# Antibody variants against a Flavobacteriaceae maltose O-acetyltransferase

A lysine near the end of a helix, surrounded by both acidic and hydrophobic antibody side chains, marks this site on maltose O-acetyltransferase from Flavobacteriaceae. All structures and outcomes are computed rather than measured, with each mutation judged by how a prediction model scores the interface.

Target sequence: MKIEKAHRGDAEKITDLTICSKNYWNYGDSQIAEWKDELTITSKYIDENQVYKLTINNELIGFYAFRPENNELVKLNFLFIEPKYIGKGHGKILMTDFVKRIEKTGHKKATLDADPNAEKFYESVGFKVVGKLKSSIKDRFLPIMEMEIKPAYNNI

Starting Fv: VH: EVQLVQSGAEVKKPGSSVKVSCKASGYTFTSYLISWVRQAPGQGLEWMGEIVPKWGRAYYAQKFQGRVTITADESTSTAYMELSSLRSEDTAVYYCARFVFDYEIFDYWGQGTLVTVSS VL: NFMLTQPHSVSESPGKTVTISCTRSSGSIGDFNVQWYQQRPGSAPTTVIYRNNERPSGVPDRFSGSIDSSSNSASLTISGLKTEDEADYYCQSGDFYLDYIVFGGGTKLTVL

Predicted starting complex, target first:
Amino acid sequence: MKIEKAHRGDAEKITDLTICSKNYWNYGDSQIAEWKDELTITSKYIDENQVYKLTINNELIGFYAFRPENNELVKLNFLFIEPKYIGKGHGKILMTDFVKRIEKTGHKKATLDADPNAEKFYESVGFKVVGKLKSSIKDRFLPIMEMEIKPAYNNI
Amino acid sequence: EVQLVQSGAEVKKPGSSVKVSCKASGYTFTSYLISWVRQAPGQGLEWMGEIVPKWGRAYYAQKFQGRVTITADESTSTAYMELSSLRSEDTAVYYCARFVFDYEIFDYWGQGTLVTVSS
Amino acid sequence: NFMLTQPHSVSESPGKTVTISCTRSSGSIGDFNVQWYQQRPGSAPTTVIYRNNERPSGVPDRFSGSIDSSSNSASLTISGLKTEDEADYYCQSGDFYLDYIVFGGGTKLTVL
Repeated sequence: MKIEKAHRGDAEKITDLTICSKNYWNYGDSQIAEWKDELTITSKYIDENQVYKLTINNELIGFYAFRPENNELVKLNFLFIEPKYIGKGHGKILMTDFVKRIEKTGHKKATLDADPNAEKFYESVGFKVVGKLKSSIKDRFLPIMEMEIKPAYNNI
Repeated sequence: EVQLVQSGAEVKKPGSSVKVSCKASGYTFTSYLISWVRQAPGQGLEWMGEIVPKWGRAYYAQKFQGRVTITADESTSTAYMELSSLRSEDTAVYYCARFVFDYEIFDYWGQGTLVTVSS
Repeated sequence: NFMLTQPHSVSESPGKTVTISCTRSSGSIGDFNVQWYQQRPGSAPTTVIYRNNERPSGVPDRFSGSIDSSSNSASLTISGLKTEDEADYYCQSGDFYLDYIVFGGGTKLTVL
């Protein structure tokens, strides 16, 4: 099991995983097609952003991506797990890596716009709802969530 | 051009302390970690610890816990390593190095500072 | 924590191939990236391999790295040996989550 920075050549596999994972929640093919551009992870995106992949025996299991918004805040733009691995702790493994990584970059806060189906997962990681954002689906809102990054307790 | 310039060689007595400086230039100081690595004469490289300059938070190898203090001054773009309770086996060249944690490499190194501990 | 064990020395003739091993004592070698550094006498180390098998710009492609999960080791391979390759070589890995970085003991390469 390994988490490492994605290469630009991973774009197609990461995109395929993103689409499959998003469709796990039964949005339907037409809705997924409407999101195609938003769910496409290009080689350019990988070059310009912080993208990290989880592999087991060289199989892509999941990934996350973030971007600094300012000197104190990062935004988690993507977190996706291959559907057959959902609910087996891999999301928490990826978020543990993310929290450690932004701690090492000196950022103090993370934000994200959650899929409503993932709100409880992000709460279990330590995010709190601070607002809502209109979805492209009528009368659907995305929770806006934030988490403060605190120093490890054993280094106080 | 990225440079890490260290303070000069020092001769110390056992039981004393040494503080080595590492002035960084040519990049945004707070965007990278600084590690300290030592090399005793004829010996290999030994990682001592690192600092996240933006937070001022340091991490130490267990062997040096309690004897080493690593600090950073953002206003001068300078990292410091202080080693206390010096012994003859602490005689070494002390390097600072920029650590790029995304790629897990030390991409730029200081010139090294020889610290000699003798009675 | 863990150790990285390298042979103390290796030697080979110009034009030949040498492999330097780096064995991890606990935990899996495949869980974290391995870097390799070259150090000539009186100089600071320079990177020849990072992320297991990637070369920085300017490092010739006769330098290569690999991972072997069955022996829990990494290897630096230098083909087409040149006299200027004579140096000390260090592997380096760590544990990102425990904030721990480890160098191997180093290998002196002699080119006869």

Heavy- and light-chain residues carry the prefixes H: and L:, and target residues carry none. Numbering is sequential along each chain and follows no antibody scheme.

In the starting model, that lysine, Lys104, forms salt bridges with H:Glu50 and L:Asp99 and lies against H:Leu33, H:Val52, H:Tyr59 and H:Phe101. CDR-L3 meets Asp97, Lys100 and Arg101 on the same helix, and CDR-H2 reaches the loop that follows. CDR-L1, CDR-L2 and CDR-H3 engage the target's N-terminal strand.

## 1. H:Trp55 to Asn

Mutating H:Trp55 to Asn in CDR-H2 gives a design that ranks better than the start and becomes the incumbent. The tryptophan rests on Gly106, Lys108 and Pro151, whereas the asparagine only grazes Glu103 and Gly106. H:Arg57 leaves Ala152, and H:Lys54 gains a hydrogen bond to His107. The smaller side chain may let the loop settle more comfortably.

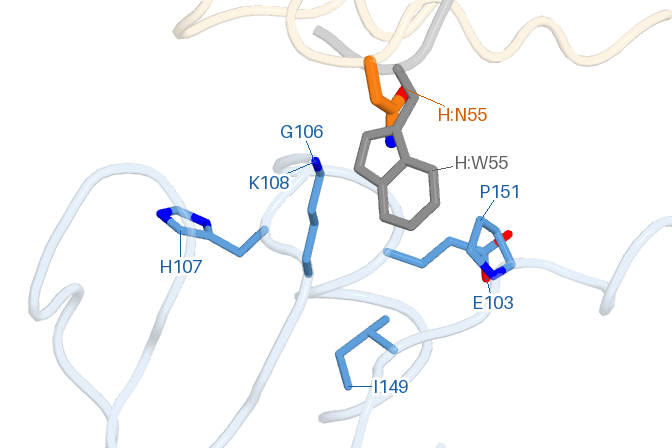
H:Trp55 to Asn, with the old side chain gray, the new one orange and target residues, including Gly106, Lys108 and Pro151, blue. Each close-up shows one of several predicted models, with close polar atoms joined by dashes; the text goes by what most predictions agree on, which may be fewer bonds.

## 2. H:Ile105 to Thr

The predicted effect of H:Ile105 to Thr is positive, and the mutation is kept. Neither residue holds a steady contact with the target from this CDR-H3 position. Nearby, H:Asp102 trades its hydrogen bond to Tyr52 for a salt bridge with Lys5, while H:Phe101 loses contact with Thr105 and L:Phe96 with Lys104. These mixed changes do not clearly explain the gain.

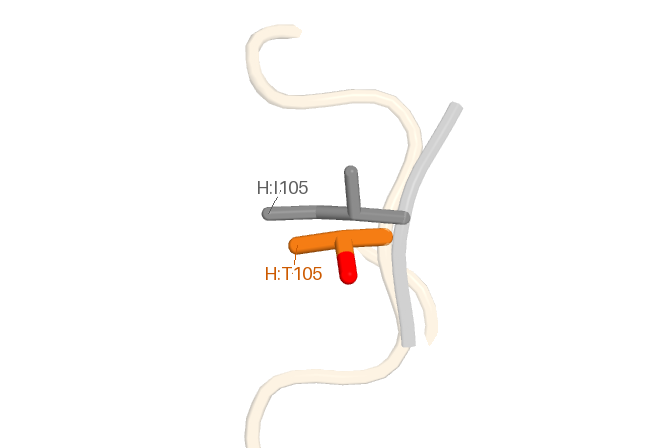
H:Ile105 to Thr, with no target residue near enough to be drawn.

## 3. H:Phe101 to Ile and L:Asn52 to Asp

The combination of H:Phe101 to Ile and L:Asn52 to Asp is superior by the score, and both carry forward. In CDR-H3, isoleucine preserves the packing against Lys104 and adds Thr105, while H:Asp102 regains its bond to Tyr52. In CDR-L2, aspartate turns a glancing contact with Lys2 into a salt bridge. Closer fit and charge pairing are both plausible causes, and the trial cannot separate them.

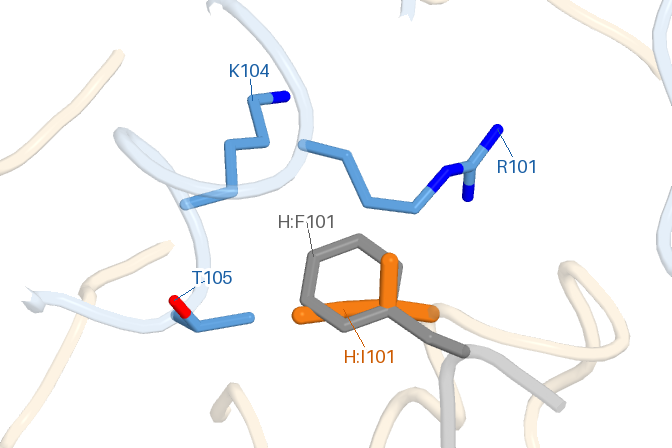
H:Phe101 to Ile beside target Arg101, Lys104 and Thr105.

## 4. H:Asp102 to Arg

H:Asp102 to Arg ranks far worse, so the incumbent stands. The CDR-H3 aspartate lies against Lys5 and hydrogen-bonds to Tyr52. The variant cannot be placed reliably on the target, leaving its contacts unknown, but a long, positive side chain probably fits poorly beside Lys5.

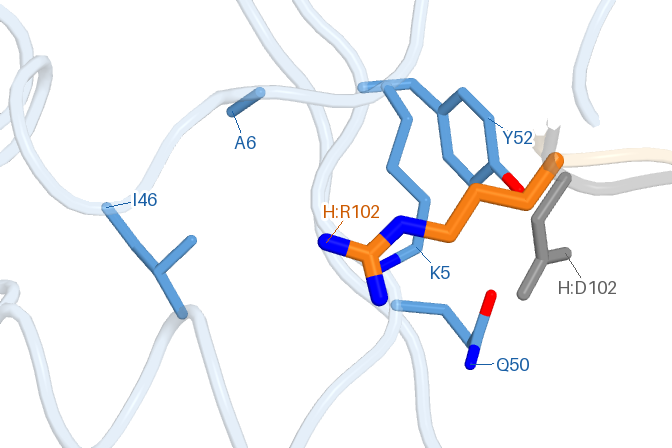
H:Asp102 to Arg, overlaid on the earlier design's pose, with target Lys5, Gln50 and Tyr52.

## 5. L:Arg51 to Ser

With L:Arg51 to Ser, the design ranks about the same, and the mutation is not adopted. The CDR-L2 arginine forms a salt bridge with Glu4, hydrogen-bonds to the Lys5 backbone and leans on His7. Serine makes no lasting contact, and the contacts of H:Ile101 with Thr105 and H:Asp102 with Tyr52 also lapse. That so much can go without penalty suggests the arginine carries an offsetting cost.

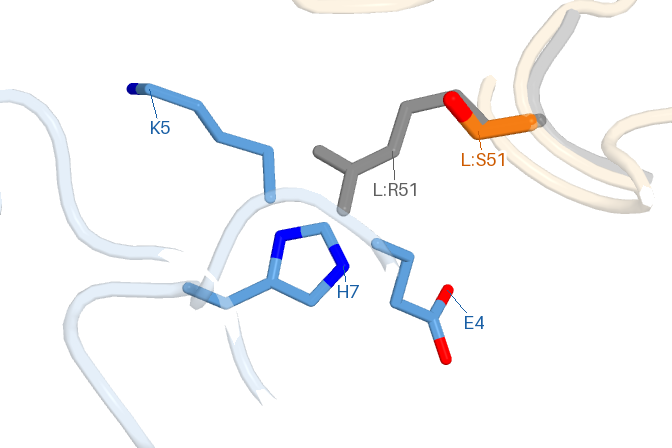
L:Arg51 to Ser near target Glu4, Lys5 and His7.

## 6. L:Arg51 to Gln

L:Arg51 to Gln ranks better and enters the incumbent. Glutamine retains the bond to the Lys5 backbone and replaces the Glu4 salt bridge with a hydrogen bond. L:Glu54 takes over the packing against His7, while the heavy-chain contacts with Thr105 and Tyr52 lapse as they do with serine. Glutamine may suit this strand because it reaches farther than serine without bringing arginine's positive charge toward Lys2 and Lys5.

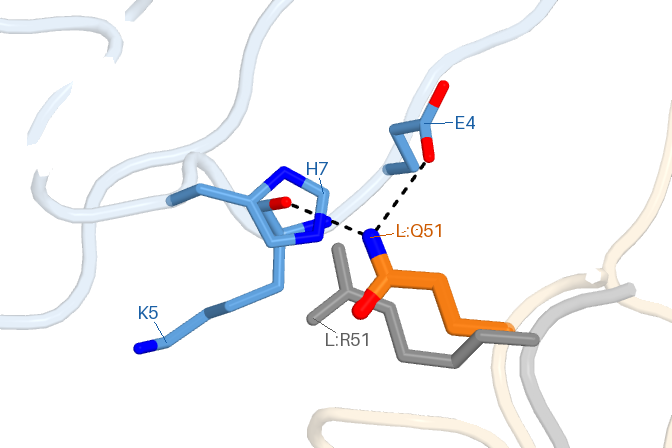
L:Arg51 to Gln near target Glu4, Lys5 and His7.

## 7. H:Lys54 to Asn and L:Gln51 to Arg

Together, H:Lys54 to Asn and L:Gln51 to Arg have a negative predicted effect, and neither is kept. The CDR-H2 asparagine hydrogen-bonds to the backbone at Asn71, Thr105 and Gly106 but lacks the lysine's bond to His107. The arginine recovers its Glu4 salt bridge and packs against His7 in place of L:Glu54. Because this reverses the favorable mutation of trial 6, the asparagine's own effect remains uncertain.

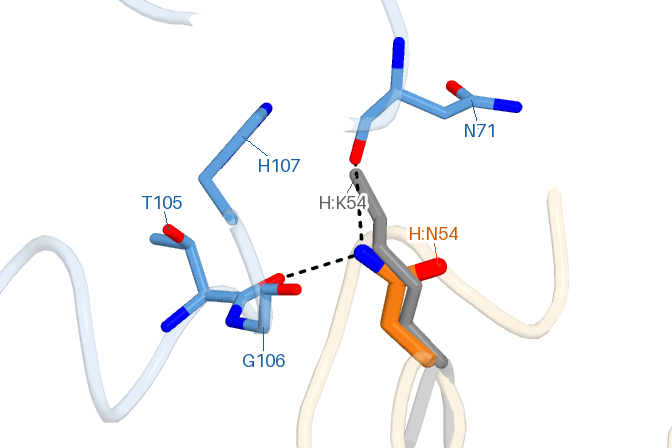
H:Lys54 to Asn with target Asn71, Thr105, Gly106 and His107.

## 8. H:Asn55 to Trp and H:Ile101 to Phe

A variant carrying H:Asn55 to Trp and H:Ile101 to Phe is far inferior by the score and is set aside. Tryptophan again covers Gly106, Lys108 and Pro151, and it bonds to the Glu103 backbone. Phenylalanine lies against Arg101 and Lys104 but lacks the isoleucine's backbone hydrogen bond to Arg101. The bonds from H:Lys54 to His107 and H:Tyr59 to Glu103 disappear too. The added bulk may disturb polar contacts, although each ring's share is unresolved.

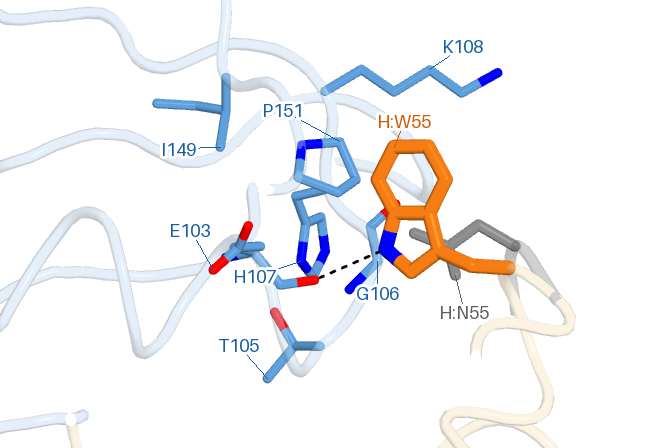
H:Asn55 to Trp with target Glu103, Gly106, Lys108 and Pro151.

## 9. L:Phe96 to Leu

The predicted effect of L:Phe96 to Leu is strongly negative, and phenylalanine stays. Its ring extends from CDR-L3 onto Lys100 and Arg101, whereas leucine finds no stable contact. L:Gln51 also loses the Lys5 backbone, and L:Glu54 loses His7. A flat aromatic face probably suits these long, cationic side chains in a way that hydrophobicity alone does not.

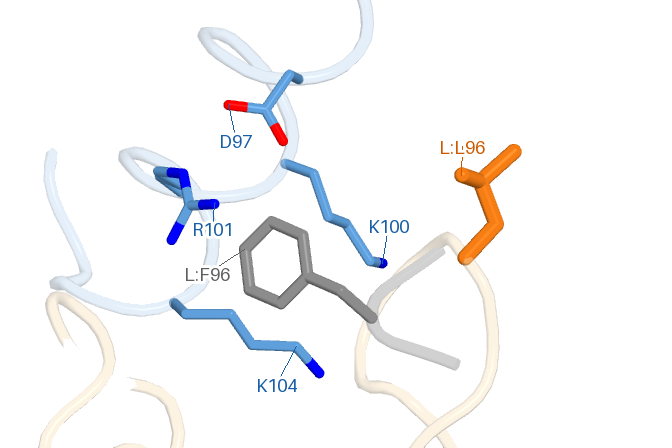
L:Phe96 to Leu facing target Asp97, Lys100, Arg101 and Lys104.

## 10. L:Phe96 to Val

L:Phe96 to Val ranks far worse and leaves the incumbent unchanged. The prediction yields no dependable arrangement of the complex, so no new contacts can be read. Valine is shorter than leucine and also lacks a ring, consistent with a need for aromatic packing against Lys100 and Arg101.

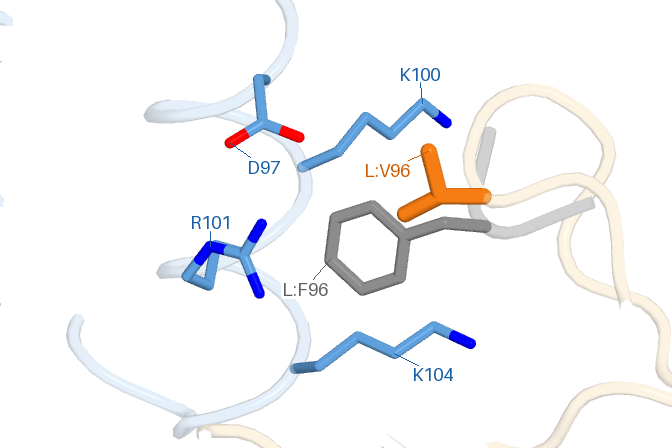
L:Phe96 to Val with target Asp97, Lys100, Arg101 and Lys104.

## 11. H:Glu104 to Arg

Changing H:Glu104 to Arg has a large negative predicted effect, and the mutation is dropped. The CDR-H3 glutamate only brushes Arg101. Arginine gains a salt bridge with Asp97 but puts its positive charge close to Arg101, and light-chain hydrogen bonds to Lys2, the Lys5 backbone and His7 are lost. Repulsion and a disturbed light-chain fit appear to outweigh the new ion pair.

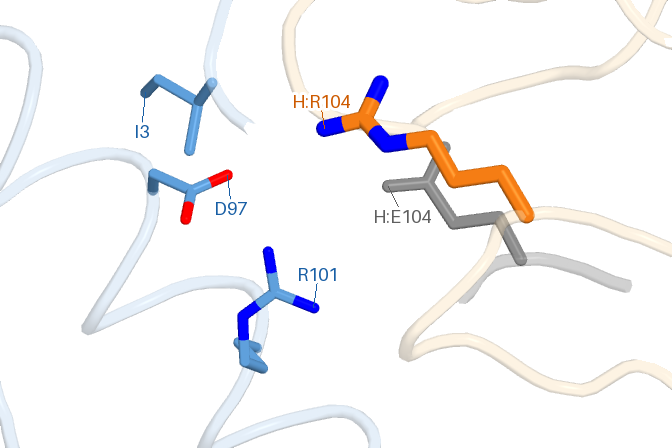
H:Glu104 to Arg among target Ile3, Asp97 and Arg101.

## 12. L:Asn33 to His

L:Asn33 to His is inferior by the score and is not retained. The CDR-L1 asparagine hydrogen-bonds to Lys2, while histidine sits against Lys2 and Glu4 and bonds to the Ile3 backbone. CDR-H3 gains contacts, including a salt bridge between H:Glu104 and Arg101, but L:Gln51 loses its bonds to Glu4 and Lys5. The larger ring may engage the strand at the glutamine's expense.

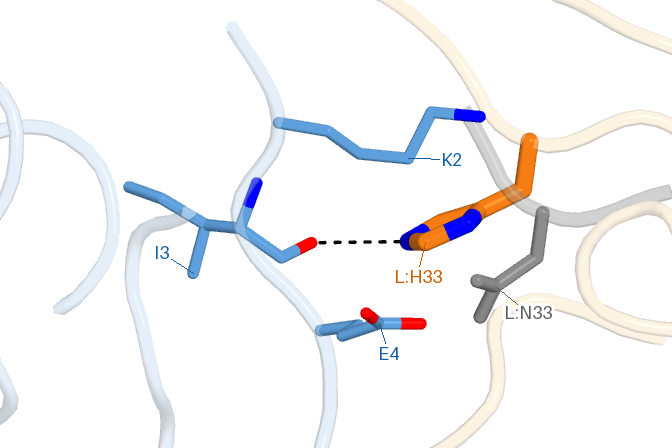
L:Asn33 to His alongside target Lys2, Ile3 and Glu4.

## 13. H:Val52 to Thr and H:Tyr59 to Phe

For H:Val52 to Thr with H:Tyr59 to Phe, the predicted effect is roughly neutral, and the incumbent remains. Threonine exchanges valine's packing against Lys104 for a hydrogen bond to its backbone. Phenylalanine, lacking the hydroxyl, gives up Glu103 and Lys104 and only skims Ala152 and Asn154. Elsewhere, H:Arg57 approaches the like charges of Lys100 and Lys104, H:Lys54 loses His107, and H:Ile101 regains Thr105. Gains and losses may cancel.

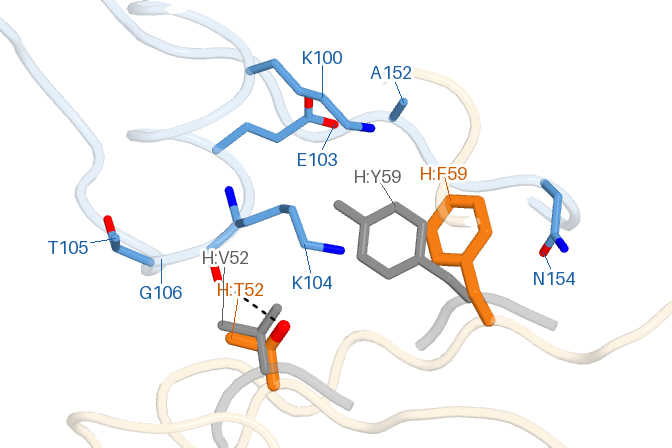
H:Val52 to Thr and H:Tyr59 to Phe with target Glu103, Lys104, Ala152 and Asn154.

## 14. H:Ile101 to Thr

H:Ile101 to Thr ranks far worse, and isoleucine is retained. The backbone hydrogen bond to Arg101 survives, but the packing against Lys104 does not. New contacts of L:Phe96 with Lys104 and H:Tyr59 with Asn154 do not compensate. Threonine is probably too small and polar to cover the lysine's hydrocarbon stem, as both isoleucine and phenylalanine do.

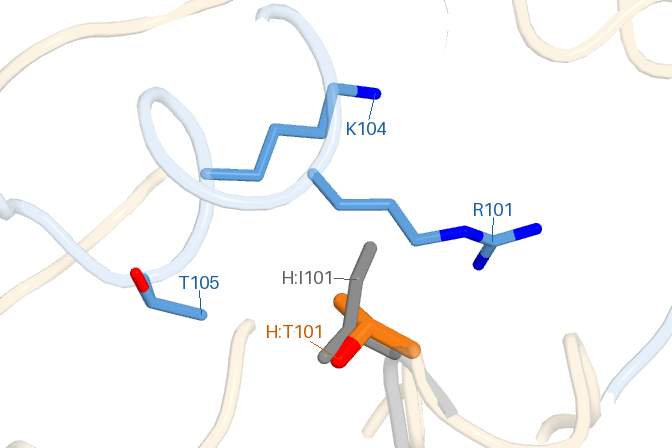
H:Ile101 to Thr beside target Arg101, Lys104 and Thr105.

## The best design and what the target favors

The best design comes from trial 6. It carries H:Trp55 to Asn, H:Phe101 to Ile, H:Ile105 to Thr, L:Arg51 to Gln and L:Asn52 to Asp. It ranks far better than the start, and its interface is predicted with confidence.

Final Fv: VH: EVQLVQSGAEVKKPGSSVKVSCKASGYTFTSYLISWVRQAPGQGLEWMGEIVPKNGRAYYAQKFQGRVTITADESTSTAYMELSSLRSEDTAVYYCARFVIDYETFDYWGQGTLVTVSS VL: NFMLTQPHSVSESPGKTVTISCTRSSGSIGDFNVQWYQQRPGSAPTTVIYQDNERPSGVPDRFSGSIDSSSNSASLTISGLKTEDEADYYCQSGDFYLDYIVFGGGTKLTVL

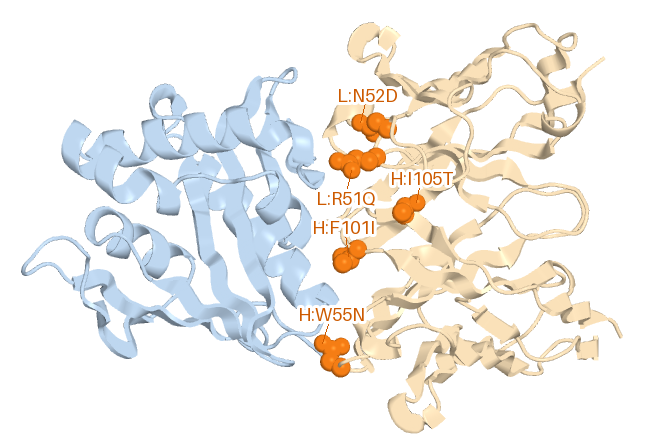
The whole final complex, with the target pale blue, the binder pale orange and side chains that differ from the start as orange spheres.

On the helix, the predictions favor hydrophobic cover for the basic side chains, with carboxylates to meet their charges. H:Ile101 against Lys104 and aromatic L:Phe96 against Lys100 and Arg101 are especially sensitive. H:Glu50 and L:Asp99 supply the modelled salt bridges, although neither is varied.

Along the N-terminal strand, they favor neutral amides at L:Asn33 and L:Gln51 and an acid at H:Asp102, near Lys5. L:Asp52 pairs with Lys2, but its benefit is not isolated. At positions with little direct contact, the smaller, polar H:Asn55 and H:Thr105 are preferred to the starting residues.

The predictions argue against arginine in place of H:Asp102 or H:Glu104, bulky rings in place of H:Asn55 or L:Asn33, and smaller side chains in place of H:Ile101 or L:Phe96. Extra contacts at one position are a poor guide when they come at the cost of hydrogen bonds nearby.